# Redesigning a minibinder against Immunity protein 50

The target was Immunity protein 50 from Pseudomonas, possibly a single domain of it.

Target sequence: MKHWNELDGSIFLSKIFSYPVEIGKIALFSFTIENDQPSISMDFDIPEFPDNLPEKWKSTEYNMCRTGITCNDIKDLKILNLPVHEVFTVQINRENDYFTFEAISDSASIKFNTKFISITEPTVYINGPDDYYFK

Starting binder: DDDDDDYEDYFRLRIRREDGHAVITLSRVKRDDDEEEEEDVPFGDYSDGNFNIKRVGNKLYVKNLKTGFAWIIELNEALLQ

Computed backbone of the complex, before any changes:
Amino acid sequence: MKHWNELDGSIFLSKIFSYPVEIGKIALFSFTIENDQPSISMDFDIPEFPDNLPEKWKSTEYNMCRTGITCNDIKDLKILNLPVHEVFTVQINRENDYFTFEAISDSASIKFNTKFISITEPTVYINGPDDYYFK
Amino acid sequence: DDDDDDYEDYFRLRIRREDGHAVITLSRVKRDDDEEEEEDVPFGDYSDGNFNIKRVGNKLYVKNLKTGFAWIIELNEALLQ
């Protein structure tokens, strides 16, 4: 897959961006595993910023875009050296019956297979002094 | 059908950035429709009738005793303190 717009749940993302948003770098904010289904949820910043913001957001000087994914029916989960404050490069591939997810950084990796994957609705915010990870 | 009604008790491992550092929590979650109750559990070995968690160094071995699903999570040692 090449774009976040290809995931389920991407209607709002496709409204606030006038171009397809490539799957690539993320700055991980939170990572949650629930062993019930099992499921993984991730919240992260992307380097792209929306160019078609809703009118009620235009009165504020936002500069960061946060989104996330929700994955259900997880298999073959491997997490190596999961760090704080790291940028990952993400690849998502569609197989016949499932998706493969990989997030890889200089020192860490998150890899798993998931039957269902969706993107959460993006939000925008103002970064703090320590929160700018993209060049 | 009974599994659907009773499928509200599970484990949650969460890693989140707070105030410039990582916070890792392990909790037991009970969910009833609109309500969720979350109780922190000791990070490390844990066992009850539903779950078995075993820590070996920076690895957690997690098994759901009702489904038989199991996996291994390797964490950065700074997160395990």
């Amino acid at each position: 897959m090449k774009h976040w717009n290809e995931l389920d749940g991407s209607i709002f993302l496709s409204k606030i961006f006038s171009y397809p948003v490539e799957i690539g770098k993320i700055a991980l904010f939170s990572f949650t595993i629930e062993n019930d289904q099992p499921s993984i949820s991730m919240d992260f910043d992307i380097p792209e910023f929306p160019d078609n913001l809703p009118e009620k957001w235009k009165s504020t000087e936002y500069n960061m875009c946060r989104t996330g994914i929700t994955c259900n029916d997880i298999k073959d989960l491997k997490i190596l050296n999961l760090p704080v404050h790291e940028v990952f490069t993400v690849q998502i591939n569609r197989e016949n019956d499932y998706f493969t997810f990989e997030a890889i950084s200089d020192s860490a990796s998150i890899k798993f297979n998931t039957k269902f994957i969706s993107i959460t609705e993006p939000t925008v915010y103002i970064n703090g002094p320590d929160d700018y990870y993209f060049k | 059908d009974d599994d659907d009604d009773d499928y509200e008790d599970y484990f949650r491992l969460r890693i989140r950035r707070e105030d410039g550092h990582a916070v890792i929590t392990l909790s037991r979650v009970k969910r009833d429709d609109d309500e969720e109750e979350e109780e922190d559990v000791p990070f490390g070995d844990y066992s009850d009738g539903n779950f078995n968690i075993k820590r070996v160094g920076n690895k957690l071995y997690v098994k759901n005793l009702k489904t038989g699903f199991a996996w291994i999570i390797e964490l950065n040692e700074a997160l395990l303190q």

All the structures here were computed, and every effect on binding was inferred from those models, not measured.

## The binder's first strand and a nearby loop

We begin with a mutant carrying two swaps in the binder's first strand, R to Q at position 12 and R to I at position 14. Its predicted affinity was lower than that of the starting design. Binder R12 had lain against target T32 and E34, forming a salt bridge with E34, while R14 had only grazed target F31 and T32. The mutant could not be placed reliably on the target. Losing the charge pair was a plausible cause, but the swaps were not separated here.

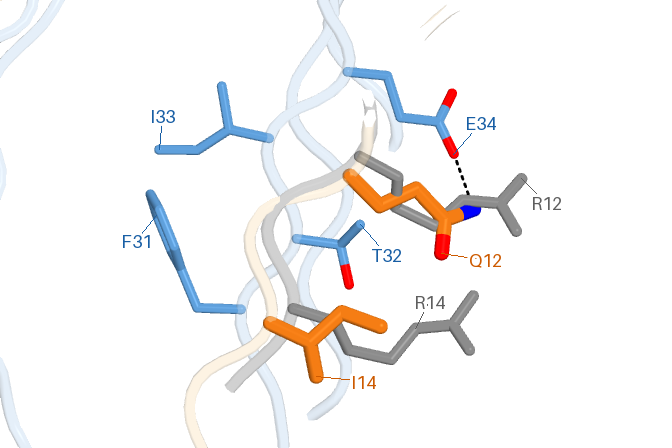
R to Q at position 12 and R to I at position 14 near target F31, T32, I33 and E34, with old side chains gray, new ones orange and target residues blue. These views use one predicted model apiece and draw its polar contacts as dashes; the text counts only contacts that most of the models share.

Next came Y to F at position 7, in a binder loop. Predicted affinity was essentially unchanged. Neither ring stayed in touch with the target, so the missing hydroxyl probably had no partner there to lose. The starting design remained the current lead.

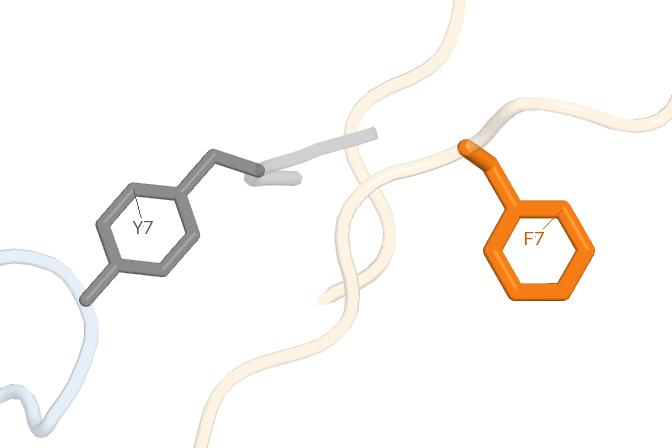
Y to F at position 7, with the old binder laid onto the new pose and no target residue near enough to draw.

## Strand 7 and the nonpolar face of strand 1

Then we had E to Y at position 74, in the binder's seventh strand, with N to F at position 76, in the following loop. The calculation disfavored this mutant. Binder E74 had paired its backbone with target I79 and rested against L80, and binder N76 had touched target N81. With both polar side chains replaced by rings, no dependable complex emerged, and we could not tell which swap was responsible.

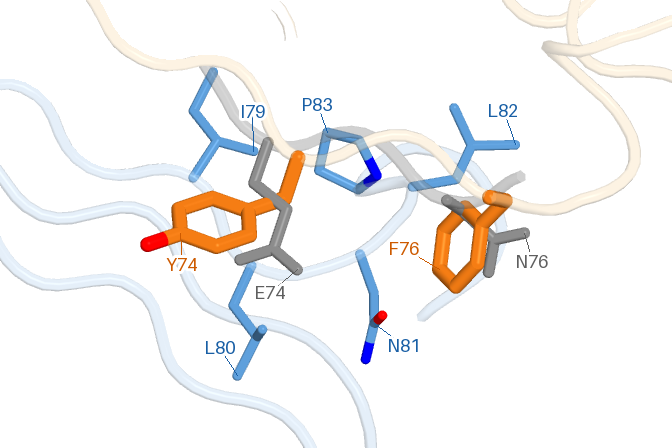
E to Y at position 74 and N to F at position 76, beside target I79, L80, N81, L82 and P83.

Back in the first strand, I to V at position 15 ranked about level with the current lead, and was not kept. V15 held the same backbone hydrogen bond to target F31 and the same contact with target L82. Both side chains are nonpolar, branched and comfortable in strands, so the slightly smaller one apparently sufficed.

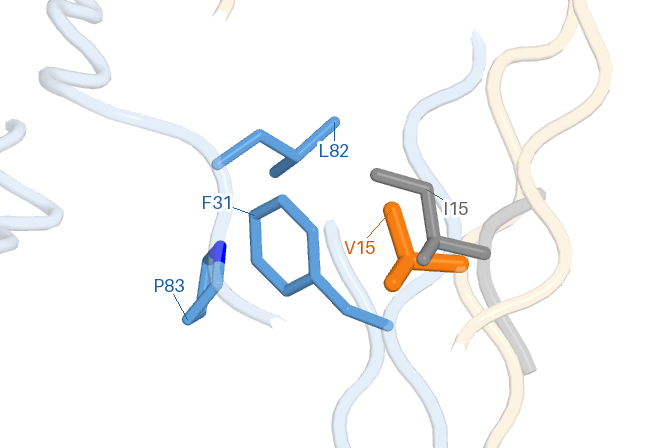
I to V at position 15, with target F31, L82 and P83.

The following mutant combined L to D at position 13 with I to F at position 15, and it was a far poorer predicted binder. In the current lead, L13 paired its backbone with target I33 and leaned on that side chain, while I15 reached target L82. The mutant's position on the target was uncertain. An aspartate would be costly to bury in such greasy surroundings, and a phenylalanine might crowd them. Either could have done the damage.

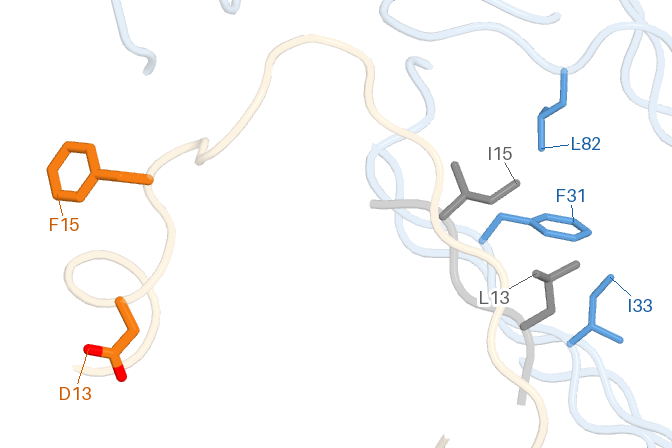
L to D at position 13 and I to F at position 15, with the mutant laid onto the earlier design's pose near target F31, I33 and L82.

With E to I at position 74 alone, predicted affinity fell. The model no longer settled on a trustworthy arrangement, so the backbone pairing with target I79 and the contact with L80 could not be confirmed. You might have expected isoleucine to suit a leucine neighbor. Yet both mutants that put a hydrophobic residue here lost ground, suggesting a preference for the flexible, charged glutamate that its contacts did not explain.

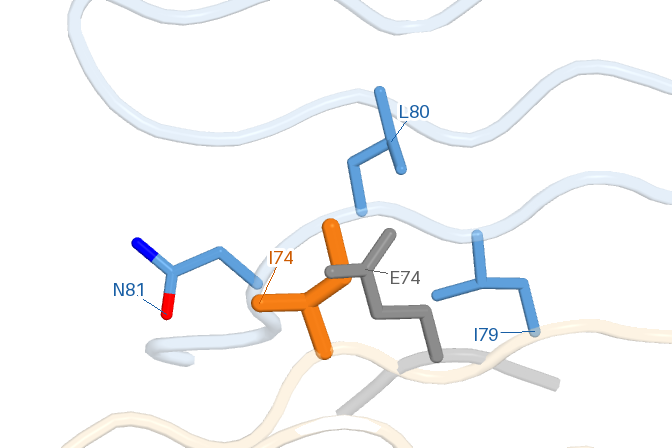
E to I at position 74, next to target I79, L80 and N81.

Two residues along, N to E at position 76 left the ranking much as it was. E76 touched target N81 just as the asparagine had. Elsewhere, binder N64 moved against target N35, and binder A22 lost touch with target V84. This loop position seemed able to take a negative charge without profiting from it, and we still had our original lead.

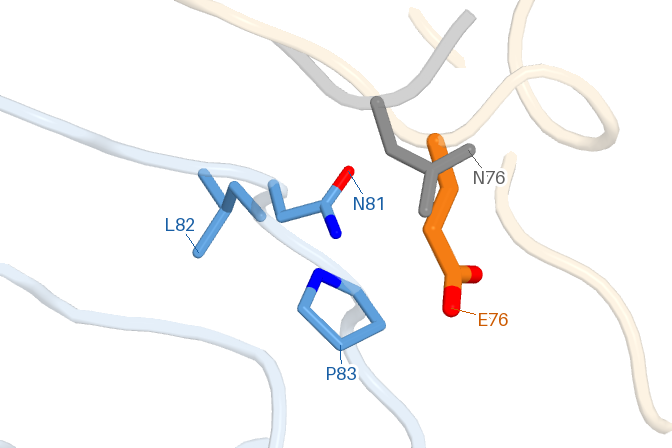
N to E at position 76, with target N81, L82 and P83.

## Strand 1 opposite target F29 to I33

Now consider R to F at position 16, in the first strand. Predicted affinity rose, and this mutant became the current lead. R16 had lain against target F29 and S30, whereas F16 contacted only S30, and binder L13 lost its side-chain contact with target I33. The gains appeared farther away, where binder E74 and N76 formed backbone hydrogen bonds with target L82. The local contacts did not explain the result, but perhaps the ring, which suits a strand well, helped the whole binder seat differently.

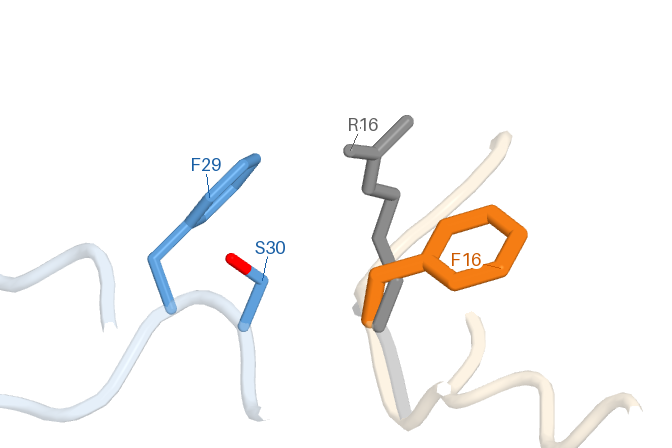
R to F at position 16, facing target F29 and S30.

On that background came L to Q at position 13 together with F to N at position 16. The mutant ranked far worse. The backbone of L13 had been bonded to target I33 and F16 had covered target S30, but now the docking was unreliable. For a second time, a polar residue at 13 accompanied a large predicted loss. Still, the ring at 16 went too, and asparagine is a weak strand former, so the blame could not be assigned.

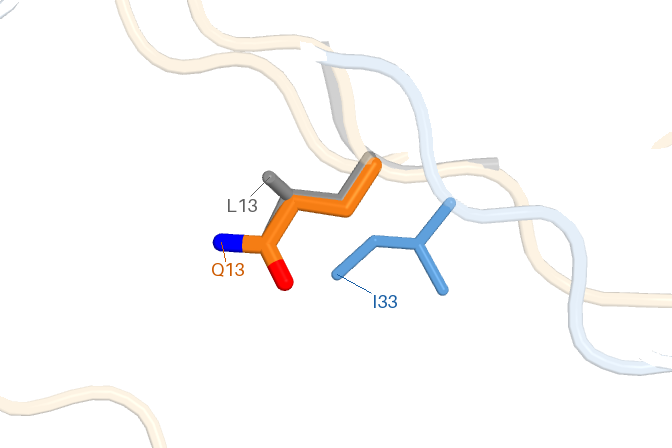
L to Q at position 13, beside target I33.

One step along the strand, R to N at position 17 gave a poorer predicted binder. The long arginine had stretched across target F29 and H85. The short asparagine showed only a backbone hydrogen bond to F29, and the backbone bonds from binder E74 and N76 to target L82 disappeared. Reach was probably what mattered, since arginine can lay its chain and flat tip against aromatic rings.

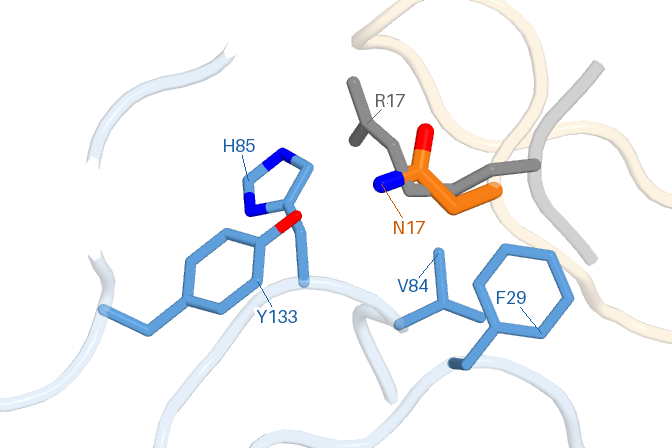
R to N at position 17, among target F29, V84, H85 and Y133.

## Around target L82 and E34

In the seventh strand, L to M at position 75 made no real difference to predicted affinity. L75 had only brushed target N81 and L82, while the flexible methionine settled against L82. Binder I15 gained contact with target F31, and binder I24 with L82. However, binder I73 left target I33, and binder N76 lost its backbone bond to L82. Gains and losses may have cancelled, and the current lead stood.

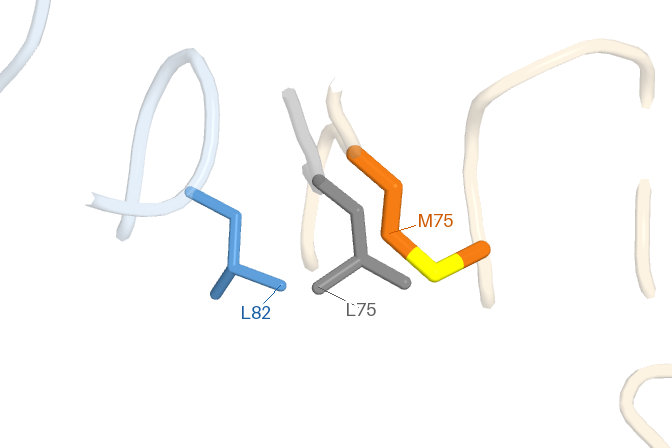
L to M at position 75, against target L82.

Another mutant paired L to I at position 13 with N to H at position 76. The calculation neither favored nor disfavored it. I13 kept the backbone bond to target I33, consistent with that site accepting a similar nonpolar residue. H76 touched target N81 and P83, but lacked the asparagine's hydrogen bonds to N81 and the L82 backbone. Binder R17 also slipped off target F29. Unless one swap masked the other, those contacts counted for little.

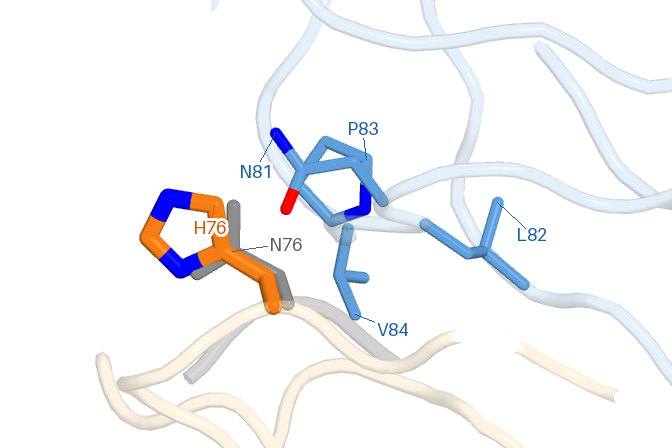
N to H at position 76, near target N81, L82, P83 and V84.

We returned to the first strand with R to L at position 12, and predicted affinity was lower. Leucine still lay against target T32 and E34, but could not form the salt bridge. New contacts from binder F11 to target N35 and from binder L13 to target I33 did not compensate. Together with the earlier glutamine mutant, this pointed to the positive charge opposite E34 as the useful feature.

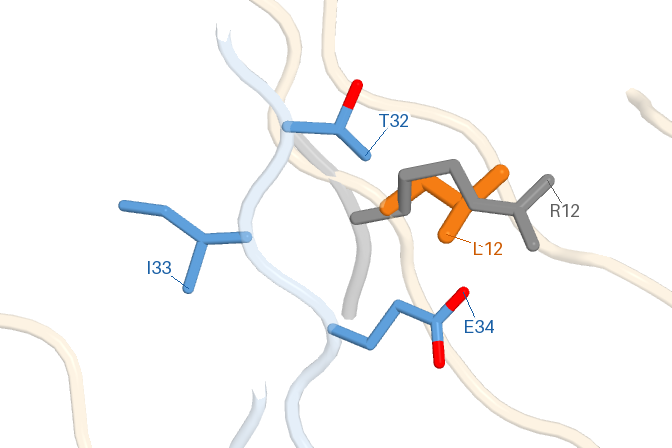
R to L at position 12, across from target T32, I33 and E34.

In the binder's second strand, R to K at position 31 ranked about the same as the current lead. The arginine had been at the fringe of target E34 and D36, and the lysine made no lasting contact, though binder F69 picked up target I74. The swap preserved the charge and gave up only a marginal contact, which may be why it mattered so little.

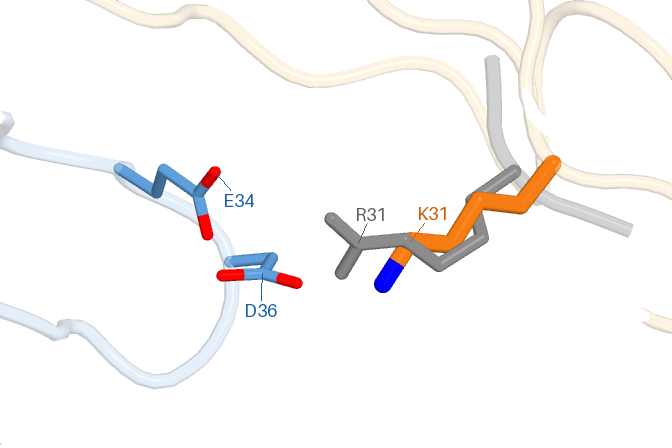
R to K at position 31, with target E34 and D36.

Then came N to A at position 76, and predicted affinity again held steady. Alanine lost the hydrogen bond to target N81 and the contact with P83, yet still touched N81 and kept the backbone bond to L82. The asparagine side chain therefore looked dispensable, although the current lead retained it.

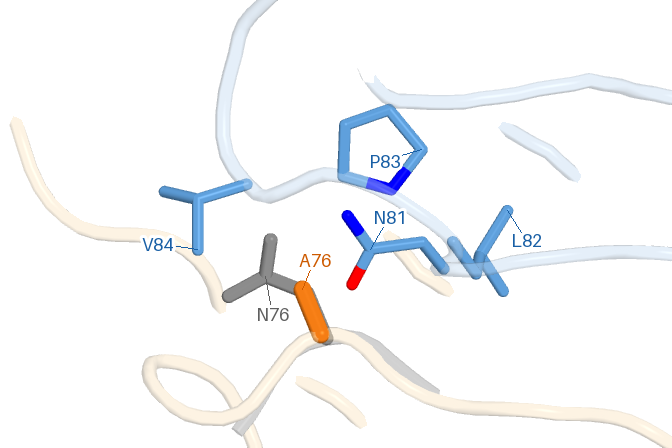
N to A at position 76, alongside target N81, L82, P83 and V84.

## Beside the target's N35 loop

The next mutant carried Y to F at position 10, in the first strand, and W to F at position 71, in the seventh. It was favored by the calculation and took over as the current lead. F10 stayed against target E34 and D36 but no longer touched N35. F71 kept target I33 and L77 while letting go of P38.

Around them, binder L13 regained target I33, binder F69 reached target I74, and binder I73 traded I33 for L82. Binder F51 lost target N35. A smaller ring at 71 may have let the nonpolar side chains fit together better, but neither swap was tried alone, so the credit belonged to the pair.

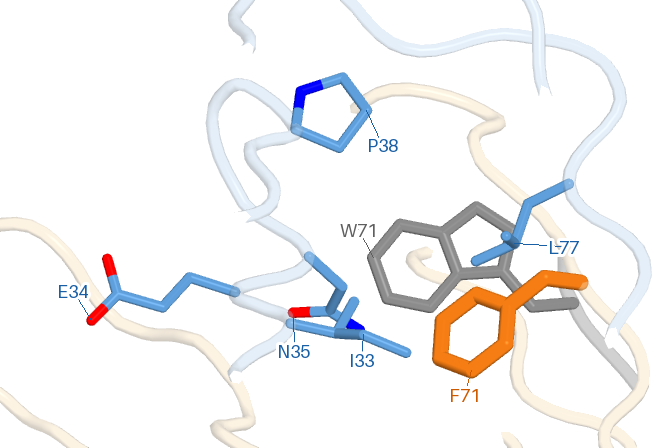
W to F at position 71, with target I33, E34, N35, P38 and L77.

With F to I at position 11, in the first strand, we got a better predicted binder, and the swap was kept. F11 had hydrogen-bonded to target N35 through its backbone. I11 preserved that bonding and also nestled against N35, as did binder N64, while binder F69 lost target I74. Isoleucine's compact, branched shape may have steadied the strand and fitted this corner more closely.

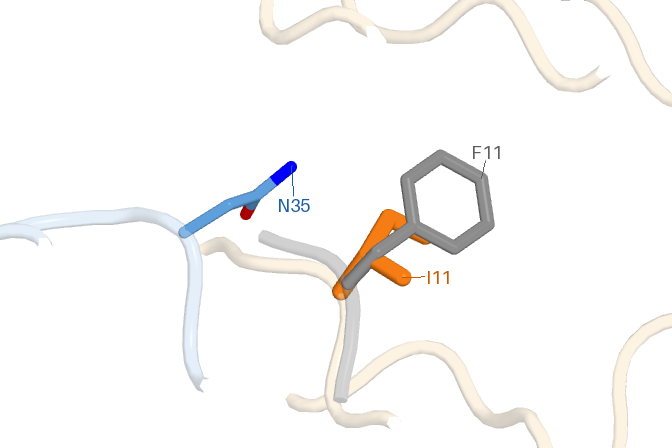
F to I at position 11, next to target N35.

## The interface as a whole

That last mutant was the best design overall, and it ranked far better than the start, with a confidently modelled interface. It carried Y to F at position 10, F to I at position 11, R to F at position 16 and W to F at position 71.

Final binder: DDDDDDYEDFIRLRIFREDGHAVITLSRVKRDDDEEEEEDVPFGDYSDGNFNIKRVGNKLYVKNLKTGFAFIIELNEALLQ

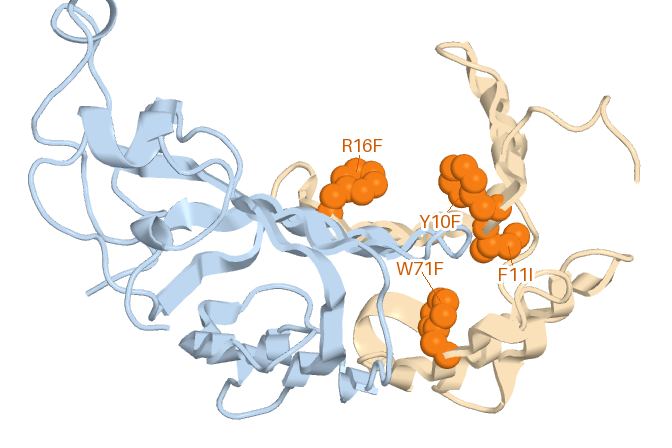
The final complex, with the target pale blue, the binder pale orange and side chains that differ from the start as orange spheres.

So what did this target want? The predictions favored a binder that paired backbones along two edges. Binder positions 11, 13, 15 and 17 bonded to target N35, I33, F31 and F29, while positions 74 and 76 bonded to the stretch from target I79 to L82. Between those edges, nonpolar binder residues at 15, 71, 73 and 75 covered target I33, L77, I79 and L82.

For the binder's side chains, the calculations favored isoleucine at 11, phenylalanine at 16, and phenylalanines at 10 and 71 as a pair. They also favored keeping arginine at 12 opposite target E34, a long arginine at 17 against target F29 and H85, and glutamate at 74. Leucine or isoleucine served at 13, and isoleucine or valine at 15. Positions 7, 31 and 75 accepted conservative swaps, and 76 accepted glutamate, histidine or alanine.

The changes to avoid, by these predictions, were removing the charge at 12, shortening 17 and making 74 hydrophobic. Polar residues at 13 appeared in the mutants with the largest predicted losses and deserved caution, though they always came with a second swap.